Engineer: The target is the HicB-like antitoxin of toxin-antitoxin system domain-containing protein: MKYRVILEPQEEGGYTAYAPALPGCVSQGETVEEALSNIKEAIDVYLESLKERGLSIPKVEEHEVVV

The starting nanobody, numbered sequentially, is: QVQLVETGGGLVQPGGSLRLSCTASGFTFDDSWDNWVRQAPGKGLEWLSRIEVESGTIKYADSVKGRFTISRDNAKNTLYLQMNSLQPDDTAVYFCARLSVRYEGGRKYEFSWGQGTQVTVSS

The two are predicted to dock like this:
């Protein structure tokens, strides 16, 4: 399963990472590589928590537009 | 296991205010991202706000910016959401959700949801 993640640079350096399709799923890292590795682990525990709670998340559609 | 308990929901008239609380019990962490998320009837989960405990960084969804205020009392391990100018479409179950991390022995993440508290905005 693939999830889109967004990295936001932090004021003090490093990145906050979150997955828009997974409300509340967020982590951080000092480099892009670290932030991606950390958000992957956060996504894994997030999905397990949804399964345990019986919650579902709506599927999102991603589309590109030419501007 | 971290347990999260929401309180403060209820019935309120349009234009009213409510303050939600989410008290966490259990384990220590090195950092945490505390979120408010809601689910309206027949809808999916909607992210509302987040606070990072160590940095104090706060973010809001556009739909609630200016009306809702997230805060945290670290001594009580309690997360708050002050909701003002409530309207009928704010009716939902409100959840607190926490992602926490401990660095001992490598990174260890834990994600927890509260049971939810019902907010109903109706005249």
């Amino acid at each position: 399963m693939k999830y889109r993640v967004i990295l936001e640079p932090q004021e003090e350096g490093g990145y906050t990472a979150y997955a828009p399709a997974l409300p509340g799923c967020v982590s951080q890292g000092e480099t892009v590589e670290e932030a991606l590795s950390n958000i992957k682990e956060a996504i894994d525990v997030y999905l397990e928590s949804l399964k345990e709670r019986g919650l579902s998340i709506p599927k999102v559609e991603e589309h590109e537009v030419v501007v | 296991q971290v347990q999260l308990v929401e309180t403060g929901g209820g019935l309120v008239q349009p234009g009213g205010s409510l303050r939600l609380s989410c008290t966490a019990s259990g384990f220590t962490f090195d950092d945490s991202w505390d979120n408010w998320v809601r689910q309206a009837p027949g809808k999916g989960l909607e992210w509302l706000s987040r606070i990072e405990v160590e940095s104090g960084t706060i973010k809001y969804a556009d739909s609630v910016k200016g009306r809702f205020t997230i805060s945290r009392d670290n001594a009580k391990n309690t997360l708050y959401l002050q909701m003002n100018s409530l309207q009928p479409d704010d009716t939902a179950v409100y959840f607190c959700a926490r992602l926490s991390v401990r660095y001992e022995g490598g990174r260890k993440y834990e994600f927890s949801w509260g049971q939810g508290t019902q907010v109903t905005v109706s005249s």

Analyst: All structures and binding outcomes here are predicted by computation rather than measured.

Engineer: What do Y103K and F111Q, both in the nanobody's CDR3, do?

Analyst: They are predicted to be harmless but bring no gain, so the start remains our incumbent, the best design so far. Glutamine keeps phenylalanine's packing against target V45, Y46 and S49, losing only G24. Binder position 103 gives up a faint contact with target Q28, while binder K59 gains a salt bridge to target E8.

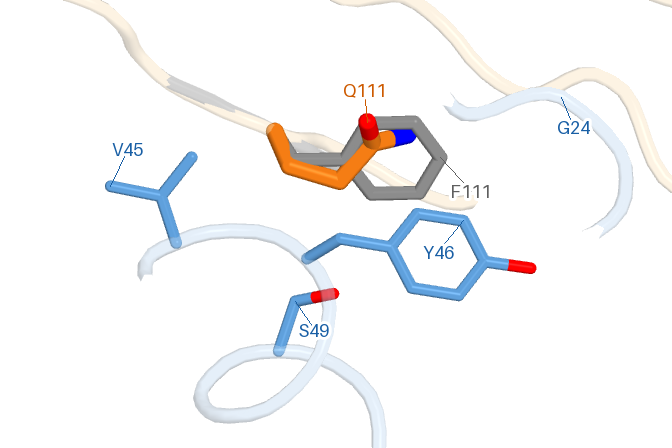
F111Q beside target G24, V45, Y46 and S49, with the old side chain gray, the new one orange and target residues blue. Throughout, dashed lines are the polar contacts of just the one model drawn; the text goes by what most predictions agree on, which may be fewer bonds.

Engineer: What about E52N in CDR2 with V101I in CDR3?

Analyst: Predicted affinity increases, and this mutant becomes the incumbent. E52 grazed target Q10 and V101 had no stable partner; both new residues brush target Q28. That glutamine gains hydrogen bonds from binder D31 and W33, and W33 trades packing on target S27 for T16. The benefit may be indirect, and neither replacement can be credited alone.

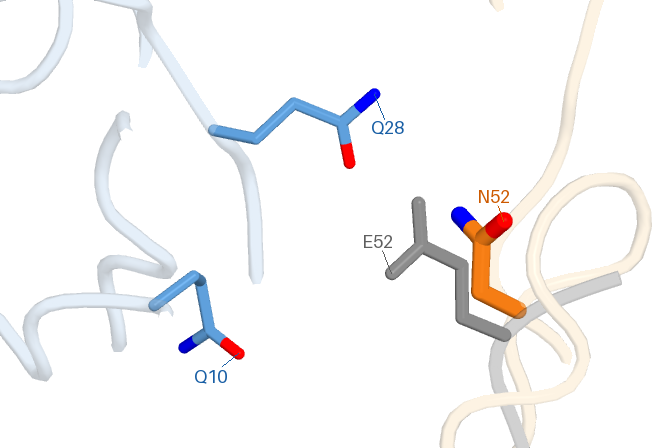
E52N with target Q10 and Q28.

Engineer: And W33F in CDR1 with L99F in CDR3?

Analyst: This is a poorer predicted binder, so it is dropped. F33 still lies against the target's strands but cannot make tryptophan's hydrogen bond to target Q28. F99 keeps target A42 and swaps S27 for V26, while binder Y109 and F111 both lose target V45. Either the missing bond or the disturbed helix packing could be responsible.

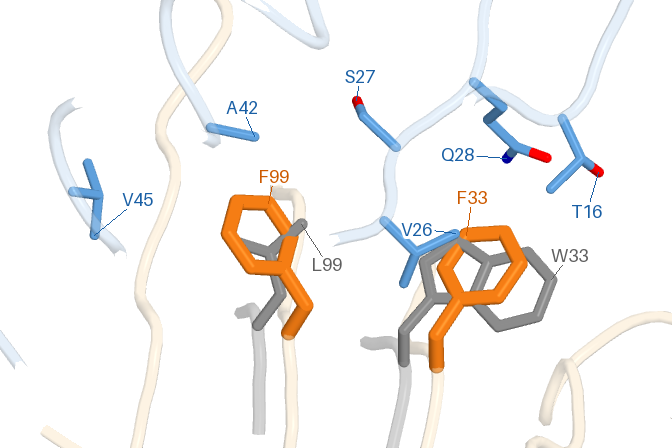
W33F and L99F with target T16, V26, S27, Q28, A42 and V45.

Engineer: How do K59E in CDR2 and F111L fare?

Analyst: They underperform badly in silico, and the incumbent stays. Binder K59 paired with target E8, and F111 rested against a target helix. The mutant cannot be placed reliably, so its contacts are unknown. Charge repulsion and loss of the aromatic ring are both plausible causes.

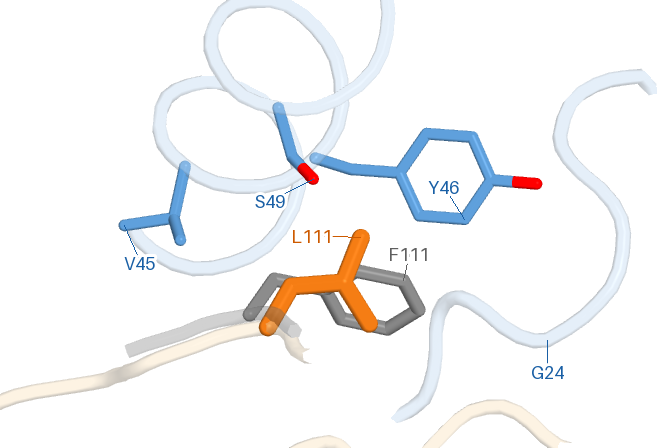
F111L with target G24, V45, Y46 and S49.

Engineer: What happens with R50L in CDR2 and R107F in CDR3?

Analyst: Predicted affinity decreases sharply, and neither is kept. R50 formed a salt bridge with target E8 and touched V26, while R107 hydrogen-bonded to target N38. Hydrophobic side chains cannot supply those polar interactions, but without a trustworthy model of this complex the cause is uncertain.

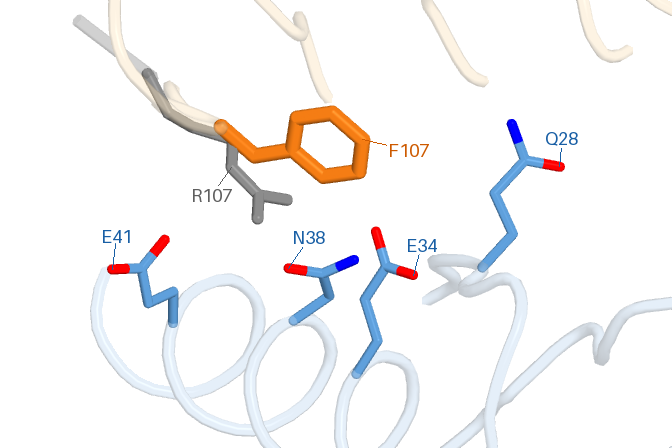
R107F with target Q28, E34, N38 and E41.

Engineer: And R50G with I101E in CDR3?

Analyst: Predicted binding is about the same, so the incumbent holds. Neither new residue has a steady partner, and binder D31 loses its bond to target Q28. New packing may compensate: binder W33, W47 and K59 pick up target S27, G24 and T16, respectively. R50's salt bridge thus looks dispensable, and its loss alone is unlikely to explain the previous mutant.

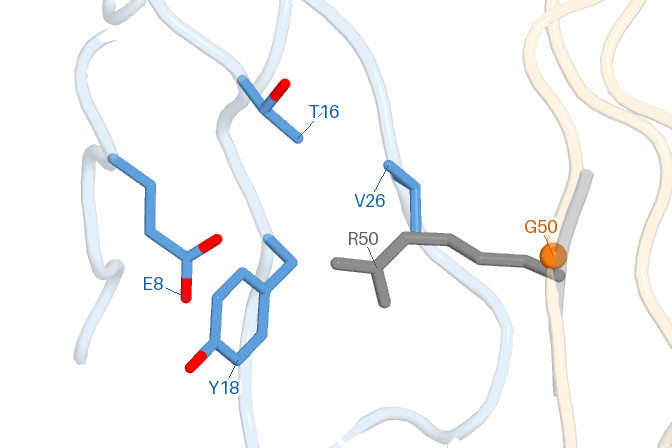
R50G with target E8, T16, Y18 and V26.

Engineer: What does F111T do by itself?

Analyst: It is predicted to diminish binding greatly and is discarded. Threonine keeps target Y46 and S49 but loses G24 and V45, and binder W33, L99 and W113 also shed contacts. Since glutamine was tolerated and still met V45, reach and shape may matter more than aromaticity. Threonine is short and branches close to the backbone.

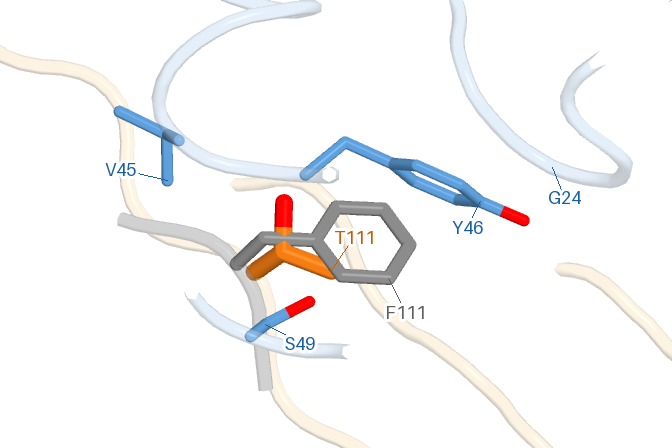
F111T with target G24, V45, Y46 and S49.

Engineer: And N52G alone, in CDR2?

Analyst: The mutant underperforms in silico, so N52 stays. Its light contact with target Q28 disappears, as does binder D31's hydrogen bond to that residue. The same bond was lost harmlessly with R50G and I101E, so it is probably not the whole explanation. Glycine may also loosen the loop.

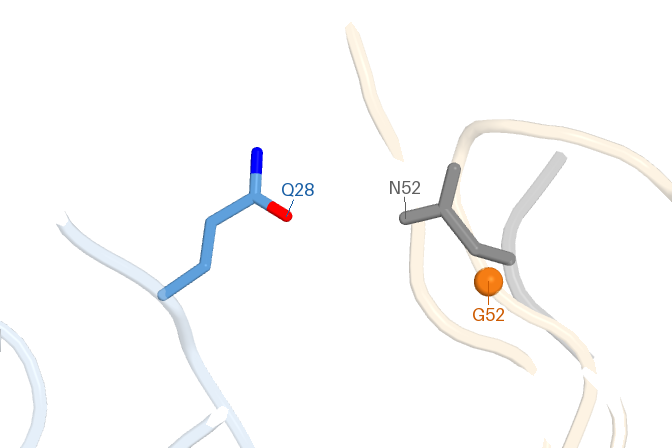
N52G with target Q28.

Engineer: What comes of D31E in CDR1 with F111W?

Analyst: A far poorer predicted binder, which is set aside. D31 bonded to target Q28, and F111 fitted against target G24 and the helix, but no dependable arrangement emerges for the mutant. Tryptophan may be too bulky there, though its effect cannot be separated from that of the longer acid.

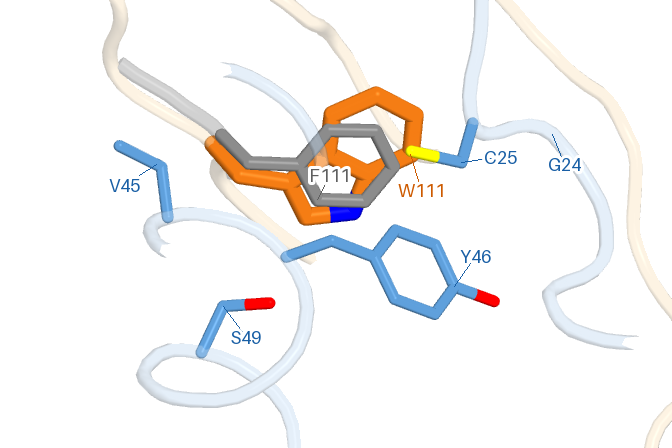
F111W with target G24, C25, V45, Y46 and S49.

Engineer: How about L99T and Y103A, both in CDR3?

Analyst: Predicted affinity hardly changes, and we keep the incumbent. Binder position 99 moves from target S27 and A42 to V26, while 103 has no stable contact before or after. Binder Y109 exchanges target V45 for S27, and binder F111 and D31 lose target S49 and Q28, respectively. Neither large side chain seems essential.

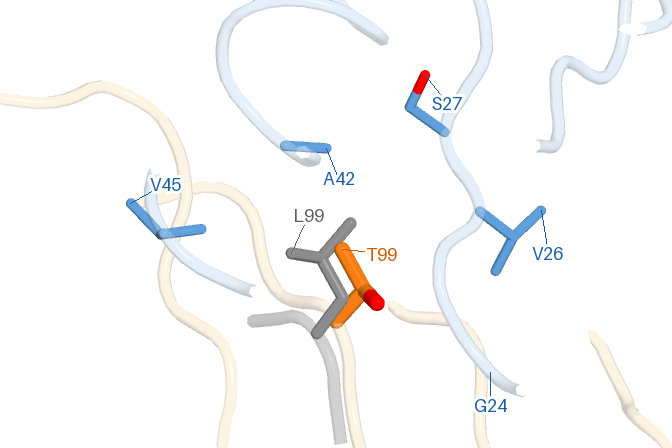
L99T with target G24, V26, S27, A42 and V45.

Engineer: What about F29Y in CDR1 with T57E in CDR2?

Analyst: The pair is predicted to boost binding and is carried forward. T57 had no steady contact, whereas E57 hydrogen-bonds to target T16, despite lying near the like-charged target E8. Binder position 29 makes no lasting contact either way. The new bond may outweigh the repulsion, but an indirect contribution from Y29 remains possible.

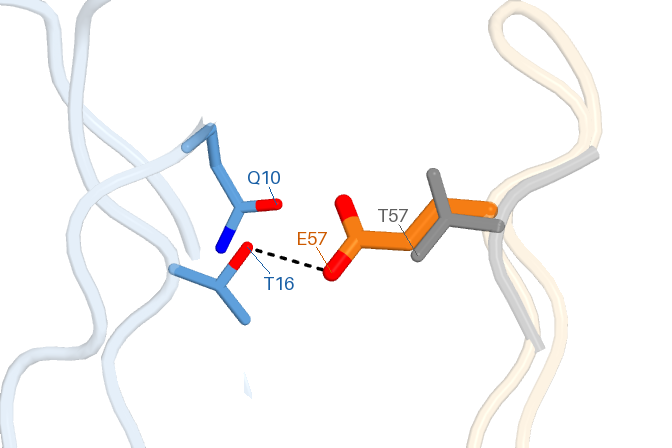
T57E with target Q10 and T16.

Engineer: And E57D with F111L?

Analyst: Predicted affinity decreases steeply, leaving the incumbent in place. The mutant has no reliable docked structure. The shorter aspartate might miss target T16, and leucine might cover the target helix less well than phenylalanine. F111L also appeared in an earlier large loss, which makes it a suspect without isolating it.

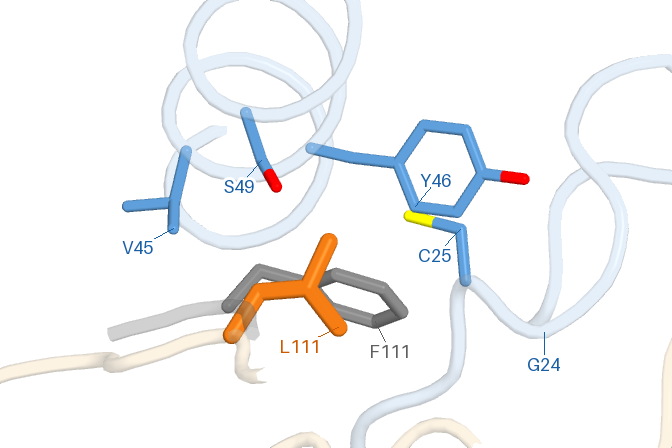
F111L with target G24, C25, V45, Y46 and S49.

Engineer: What if W33F is combined with E57T?

Analyst: That is predicted to be harmful, and both are rejected. F33 touches target V26, S27 and Q28 but loses T16 and the Q28 hydrogen bond. Restoring threonine removes the bond to target T16, and binder N52 loses its own bond to Q28. Binder R107 gains contacts with target N38 and a salt bridge to target E41, apparently too little to compensate.

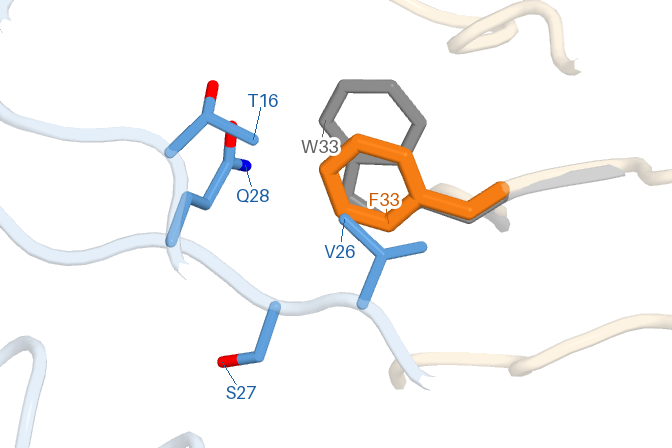
W33F with target T16, V26, S27 and Q28.

Engineer: How does S32L in CDR1 do?

Analyst: It outperforms the incumbent in silico and takes its place. Neither serine nor leucine steadily touches the target, so direct contacts do not explain it. Elsewhere, binder Y109 gains packing on target S27 and a backbone hydrogen bond to E41, while binder L99 loses target A42. Leucine may alter how the loops settle.

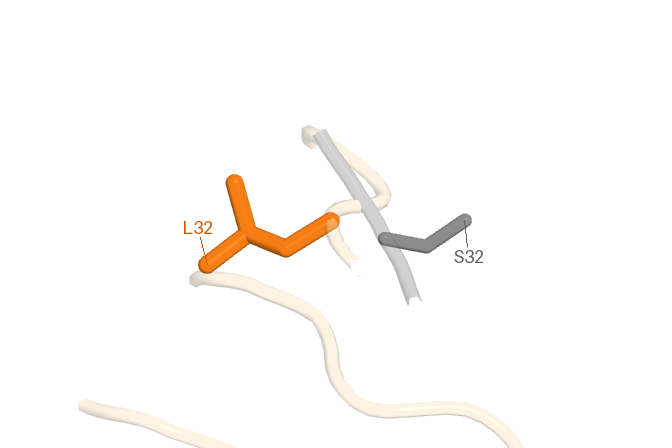
S32L, with no target residue near enough to be drawn.

Engineer: What about E110G with F111L, neighbours in CDR3?

Analyst: They are predicted to be very harmful and are not adopted. E110 only grazed target V45, and glycine has no stable contact. L111 retains just target Y46, and binder W113 loses packing against target S49, L50 and L55. This suggests that F111 helps seat W113, although glycine's flexibility could also contribute.

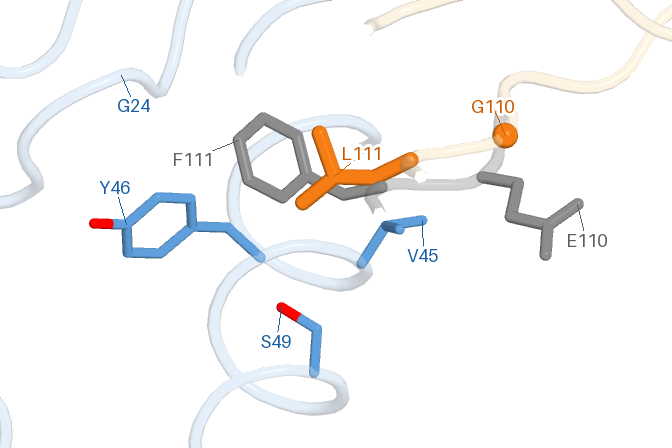
F111L and E110G with target G24, V45, Y46 and S49.

Engineer: And N35D in CDR1 with Y109S in CDR3?

Analyst: This is a much poorer predicted binder, so the incumbent stands. Y109 spanned target S27, N38, E41, A42 and V45, whereas the small serine holds only E41. D35 still touches target G24 but loses the bond to its backbone, plausibly because aspartate lacks asparagine's hydrogen-bond donor. Binder F111 and W113 also lose some packing. Either replacement could drive the decline.

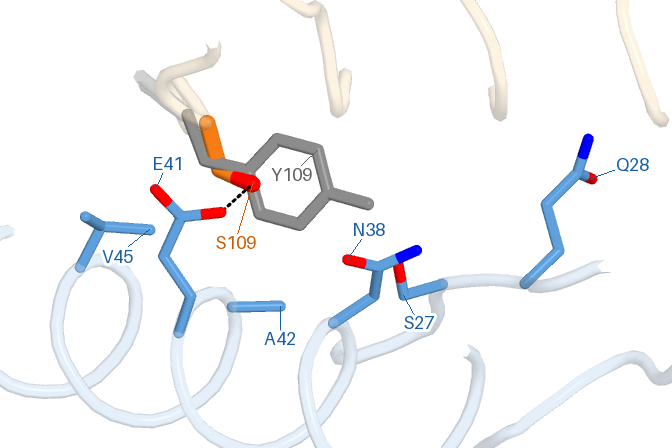
Y109S with target S27, Q28, N38, E41, A42 and V45.

Engineer: Which design comes out best overall?

Analyst: The one carrying F29Y, S32L, E52N, T57E and V101I, a far better predicted binder than the start, with a confidently modelled interface: QVQLVETGGGLVQPGGSLRLSCTASGFTYDDLWDNWVRQAPGKGLEWLSRINVESGEIKYADSVKGRFTISRDNAKNTLYLQMNSLQPDDTAVYFCARLSIRYEGGRKYEFSWGQGTQVTVSS

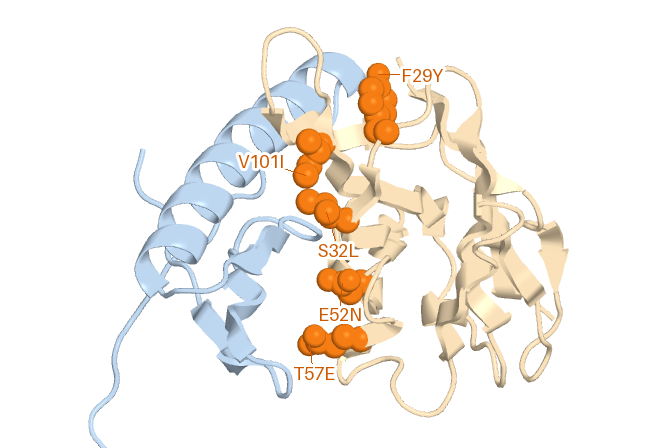
The whole final complex, with the target pale blue, the binder pale orange and side chains that differ from the start as orange spheres.

Engineer: So what does this target want from a binder?

Analyst: The predictions favor broad aromatic packing along the target helix from N38 to R53, supplied by binder Y109, F111 and framework W113. Binder V37, L45 and W47 surround target P23, binder N35 bonds to the backbone of target G24, and the backbones of binder G114 and Q115 bond to target R53.

On the target's strands, they favor hydrogen-bond partners for Q28, namely binder W33 and N52. Binder R50 and K59 pair with target E8, though R50 appears replaceable. Leucine at binder 32 helps without a steady target contact, and glutamate at 57 is favored together with Y29. Binder positions 99 and 103 tolerate smaller residues.

The predictions argue most directly against threonine at binder 111 and glycine at 52. From paired replacements only, they also disfavor leucine or tryptophan at 111, phenylalanine at 33, charge reversal at 59, hydrophobic residues at both 50 and 107, and aspartate at 35 with serine at 109.